The target is a nuclear transport factor 2 family protein from an unclassified Mucilaginibacter, possibly just one domain of it. Its binding site spans helices, a stretch of strand and nearby loops.

Target sequence: MKKINLLLFPVIGLAFVACNRPSAATVNTSSTKENEAIVRAAFEAFNQHDWSKMASYYAEPAVFLDPEYGTEYVNKTQKESADNHANLEKFSPDIKDSITTMIAAGDKVAIEFISSGITADKKHWKLPVSAVLTLKNGKIIKDATYYNHEK

The binder is a nanobody, with binding loops CDR1, CDR2 and CDR3, and it starts as: QVQLVESGGGSVQPGESLRLSCQASGRDIIFASMAWYRQAPGKQRELVARITLGGGAKYGDSAWGRFTISRDNTRNTVYLQMTSLNVEDTAVYYCNGSTDFAGALSDDDDYWGRGTQVTVSS

Numbering runs sequentially along each chain rather than by an antibody scheme, and residues belong to the binder unless marked as the target's. All structures and outcomes here come from computed predictions, not measured affinities. Each mutant is made from and compared with the parent, the best design so far.

What does I30Q+A104T do? I30 in CDR1 rests against target K90 and F91, while A104 in CDR3 grazes target W125 and K126. Predicted binding is greatly reduced. No reliable pose emerges, so the loss of nonpolar packing at position 30 is only a possible cause.

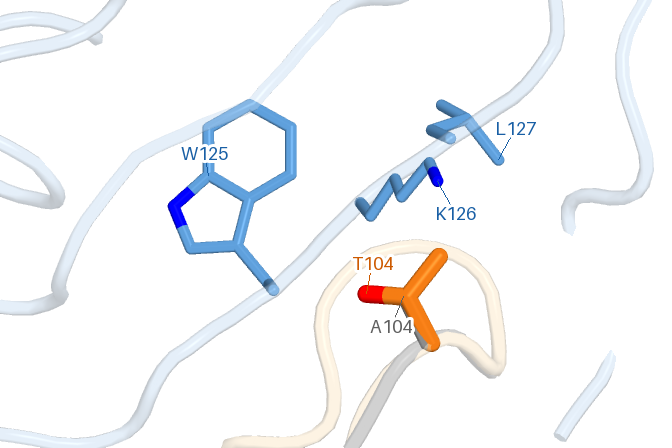
A104T is shown with the old side chain in gray, the new one in orange, and target W125, K126 and L127 in blue. In every panel, a dashed line is a polar contact in that particular model; some don't hold up in repeat predictions, and the text doesn't count them.

How does T52S+F101L fare? T52 in CDR2 hydrogen-bonds to the backbone of target E68, and F101 in CDR3 lies against target E68, L88, F91 and W125. The mutant is far inferior by the score and cannot be placed with confidence. Both edits shrink a side chain, so either may leave the interface underfilled.

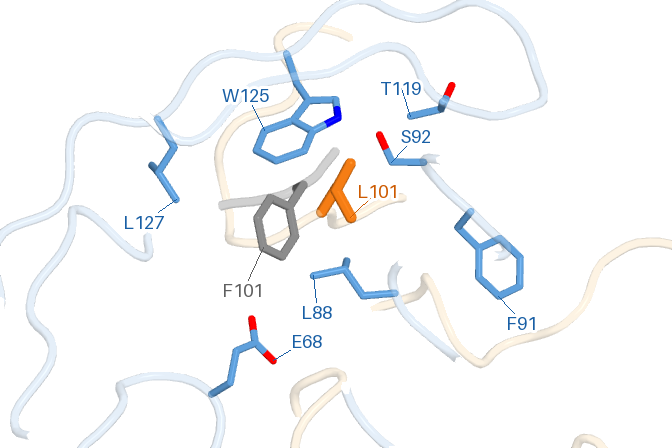
F101L is shown with target E68, L88, F91 and W125.

What happens with I29L+G54A? I29 in CDR1 has no steady target contact, and the backbone of G54 in CDR2 hydrogen-bonds to target E68. The modelled interface improves, and this mutant becomes the parent. L29 reaches target D121, while A54 keeps the backbone bond and packs against target E68 and Y69. L53 gains a backbone bond to target E68 as G55 loses one, and K58 bonds to the backbone of target K151. Added packing at either edited position plausibly helps.

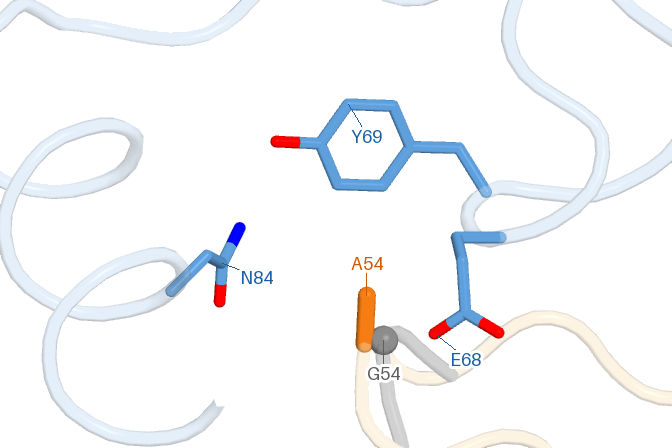
G54A is shown with target E68, Y69 and N84.

What is the effect of I30L+S98T? I30 touches target K90 and F91, and S98 in CDR3 brushes target K151. Predicted binding is essentially unchanged, so the parent stays. L30 meets target N87 and K90, and T98 has no lasting contact. One branched nonpolar residue seems able to replace another at position 30.

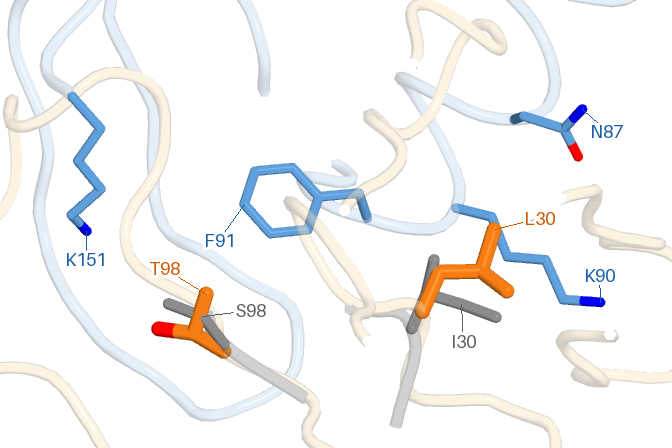
I30L+S98T is shown with target N87, K90, F91 and K151.

What comes of A102Y+D108P? In CDR3, A102 sits against target L127, Y147 and H149, while D108 only just reaches target K123. The pair is predicted to be helpful and is carried forward. Y102 keeps alanine's partners, adds target P67, E68 and N148, and hydrogen-bonds to that glutamate. P108 makes no steady contact, but D107 gains a salt bridge to target K123. The ring probably fills spare room, though proline may also help by shaping the loop.

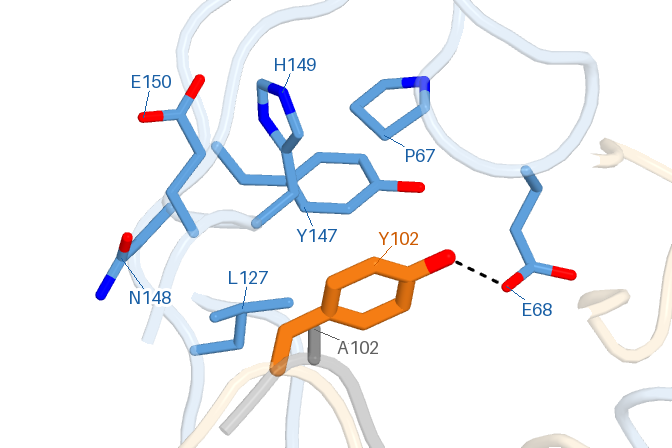
A102Y is shown with target P67, E68, L127, Y147 and H149.

How does G56V+L105H compare? G56 in CDR2 shares a backbone-to-backbone hydrogen bond with target E68, and L105 in CDR3 leans on target T119, K123 and W125. The modelled interface deteriorates sharply. H105 keeps leucine's partners. V56 touches target E68 and Y69, but positions 54 and 56 lose their backbone bonds, suggesting that valine disturbs the close fit of CDR2.

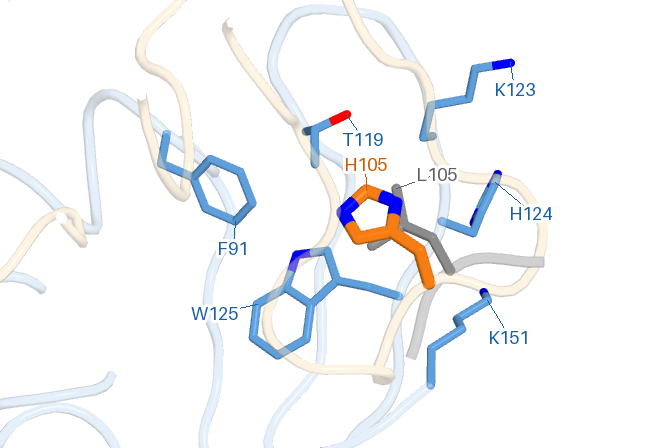
L105H is shown with target T119, K123 and W125.

What follows from G56Y+D100W? G56 has its backbone bond to target E68, and D100 in CDR3 forms a salt bridge with target K151. The pair is predicted to be very harmful. Y56 lies against target Y69 and G70, and W100 against target E150 and K151. Losing both polar links may outweigh new backbone bonds from CDR3 to target H124 and K126.

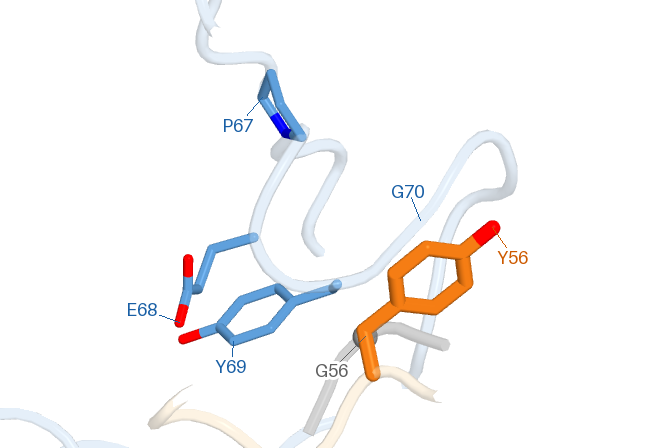
G56Y is shown with target E68, Y69 and G70.

What does L105E+S106D do? L105 contacts target T119, K123 and W125, while S106 has no regular partner. Predicted binding is improved, making this the new parent. E105 and G103 pair their backbones with those of target H124 and K126, respectively. D106 lies against target K123 and hydrogen-bonds to target H124 at both backbone and side chain. Acidic residues may suit this lysine-rich strand, with D106 helping to hold the loop alongside it.

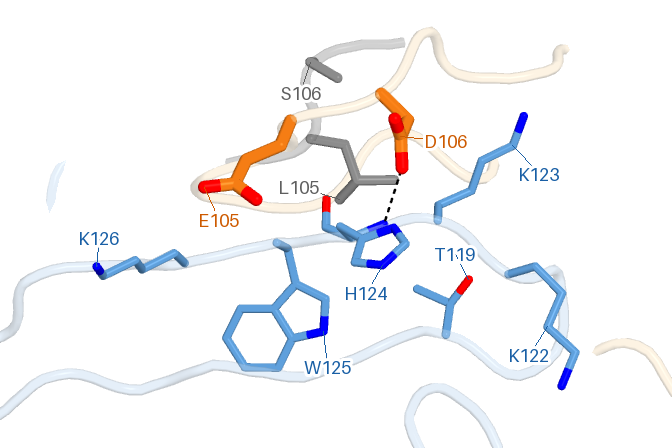
L105E+S106D is shown with target K123, H124, W125 and K126.

How does A32R+F101N turn out? A32 in CDR1 touches target F91, and F101 nestles among target L88, F91 and W125. By the score, the mutant is far inferior. R32 gains a salt bridge to target E68, but L53 loses its backbone bond there, and N101 does not reach target L88. A small polar amide probably suits this hydrophobic patch poorly, and arginine may also disturb CDR2.

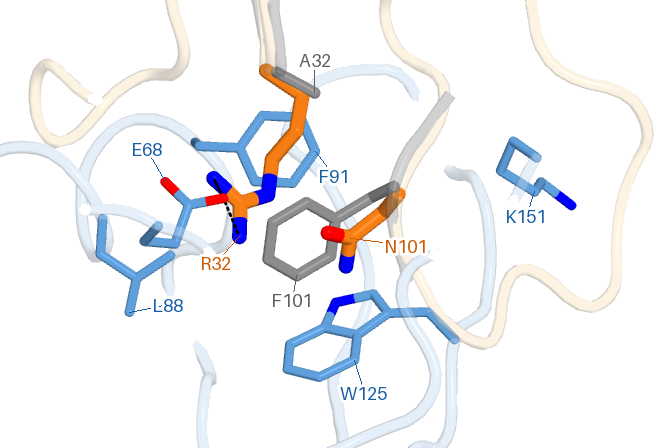
A32R+F101N is shown with target E68, L88, F91 and W125.

What about T52N+E105L? T52 touches target E68 and bonds to its backbone, and E105 pairs backbones with target H124. Predicted binding is strongly reduced. L105 preserves that pairing and adds contact with target W125. N52 adds a bond to target E68, but L53 and G56 lose their backbone bonds to it, making CDR2 the likelier source of the loss.

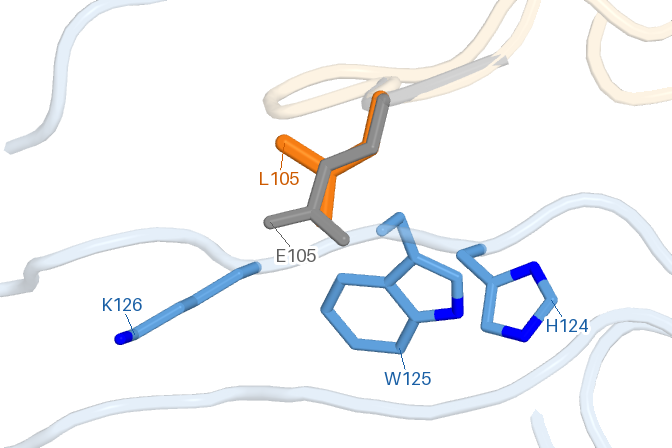
E105L is shown with target H124, W125 and K126.

Where does D107G+D109G lead? In CDR3, the D107 backbone bonds to target K123, while D109 forms a salt bridge with that lysine and sits near the like-charged target D121. The modelled interface deteriorates badly. Neither glycine holds a contact, the pose shifts, and Y102 leaves target E68. T99 and D110 pick up target K123, but a more flexible loop may position the binder less well.

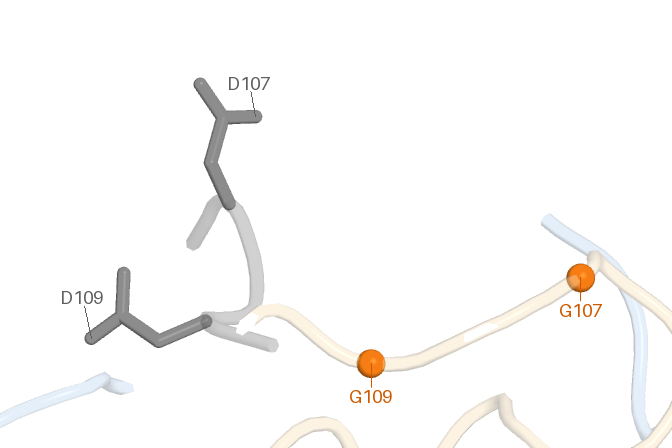
D107G+D109G is shown with the parent laid onto the mutant's pose and no target residue near enough to draw.

What happens with T52D+G56S? Both original residues hydrogen-bond to the backbone of target E68. The edits are predicted to be highly harmful together. With no dependable pose, contacts cannot explain this, though repulsion between D52 and target E68, or the loss of glycine's backbone freedom, could.

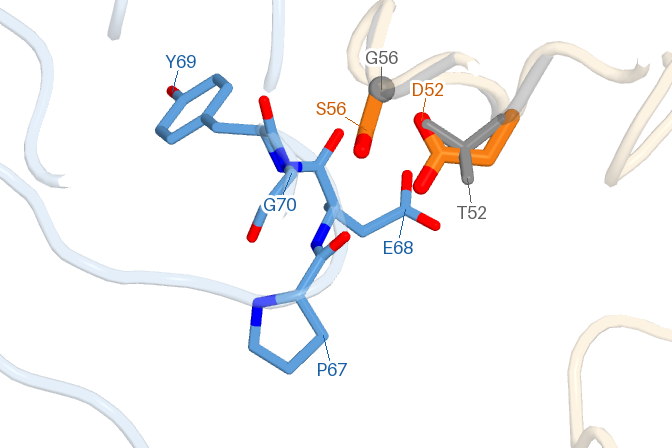
T52D+G56S is laid onto the parent's pose beside target P67, E68, Y69 and G70.

How does D100V+D107W fare? The backbones of D100 and D107 bond to target K151 and K123, respectively. This mutant is much inferior by the score. V100 only skims target F91 and K151, W107 finds no steady partner, and E105 and D106 each lose a bond to target H124. The hydrophobic replacements apparently loosen CDR3 from the strand.

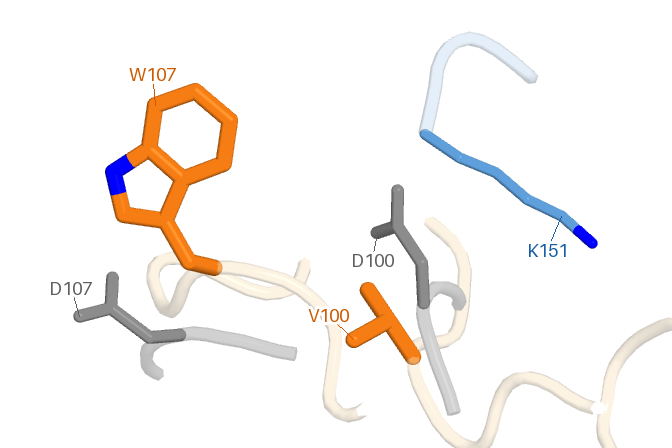
D100V+D107W is shown with target K151.

What is the effect of A54H+A104W? A54 bonds to target E68 and fits against it and target Y69, while A104 lightly touches target H124 and W125. Predicted binding is greatly reduced. H54 extends to target N84 and L88, and W104 meets target K126, but the pose moves and Y102 loses its hold on target E68. The bulkier side chains may gain local contacts at the expense of overall fit.

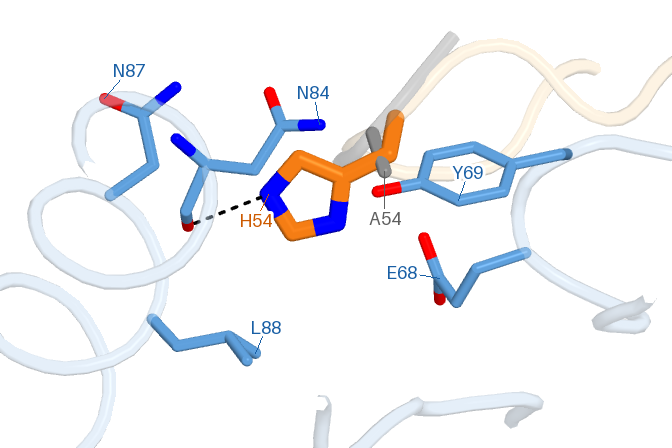
A54H is shown with target E68, Y69, N84 and L88.

What comes of G56D+E105P? G56 and E105 pair backbones with target E68 and H124, respectively. The modelled interface deteriorates severely, leaving no trustworthy pose to interpret. Aspartate could be repelled by target E68, and proline lacks the amide hydrogen that backbone pairing may require.

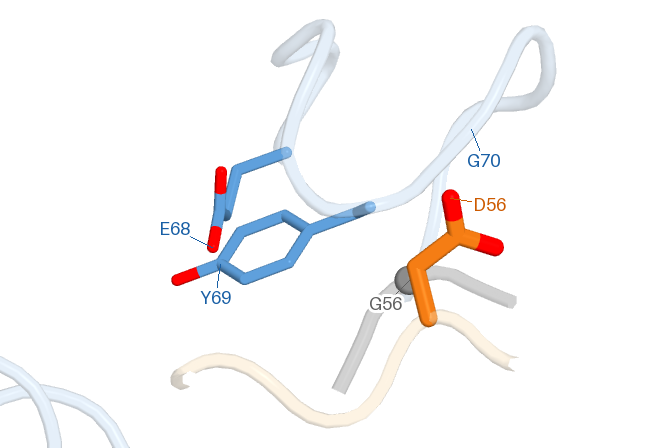
G56D is shown with target E68, Y69 and G70.

The best design overall carries I29L+G54A+A102Y+L105E+S106D+D108P. It is far superior to the start by the score, and its interface is confidently predicted.

Final sequence: QVQLVESGGGSVQPGESLRLSCQASGRDLIFASMAWYRQAPGKQRELVARITLAGGAKYGDSAWGRFTISRDNTRNTVYLQMTSLNVEDTAVYYCNGSTDFYGAEDDPDDYWGRGTQVTVSS

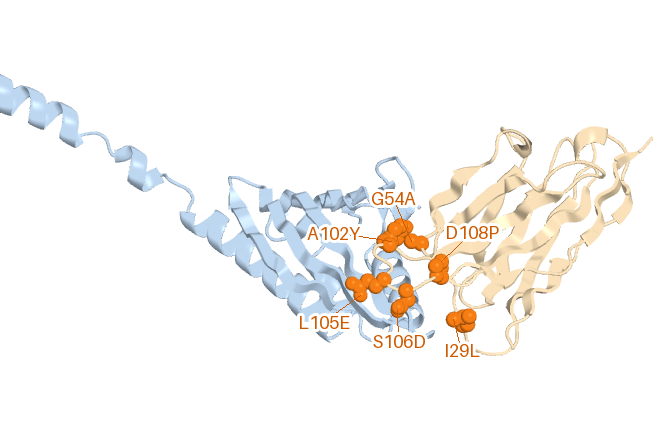
The final complex shows the target in pale blue and the binder in pale orange, with side chains that differ from the start as orange spheres.

The predictions favor a binder that holds three parts of this target, although paired edits leave individual contributions uncertain. Around target E68, they favor backbone hydrogen bonds from a close-fitting CDR2, with threonine at 52, a small alanine at 54 and glycine at 56. Tyrosine at 102 links that same glutamate to target L127, Y147 and H149. On the hydrophobic patch of target L88, F91 and W125, they favor phenylalanine at 101, with alanine at 32 and isoleucine or leucine at 30 nearby. Along the target strand from K123 to K126, they favor backbone pairing through positions 103 and 105 in an acidic CDR3 that includes D106, D107 and D109, while D100 holds target K151.

The predictions disfavor mutants that replace T52, G56 or F101, add bulk at 54 and 104, or trade the contacting CDR3 aspartates for glycine or hydrophobic residues. New side-chain contacts do not appear to make up for a disrupted network of backbone bonds.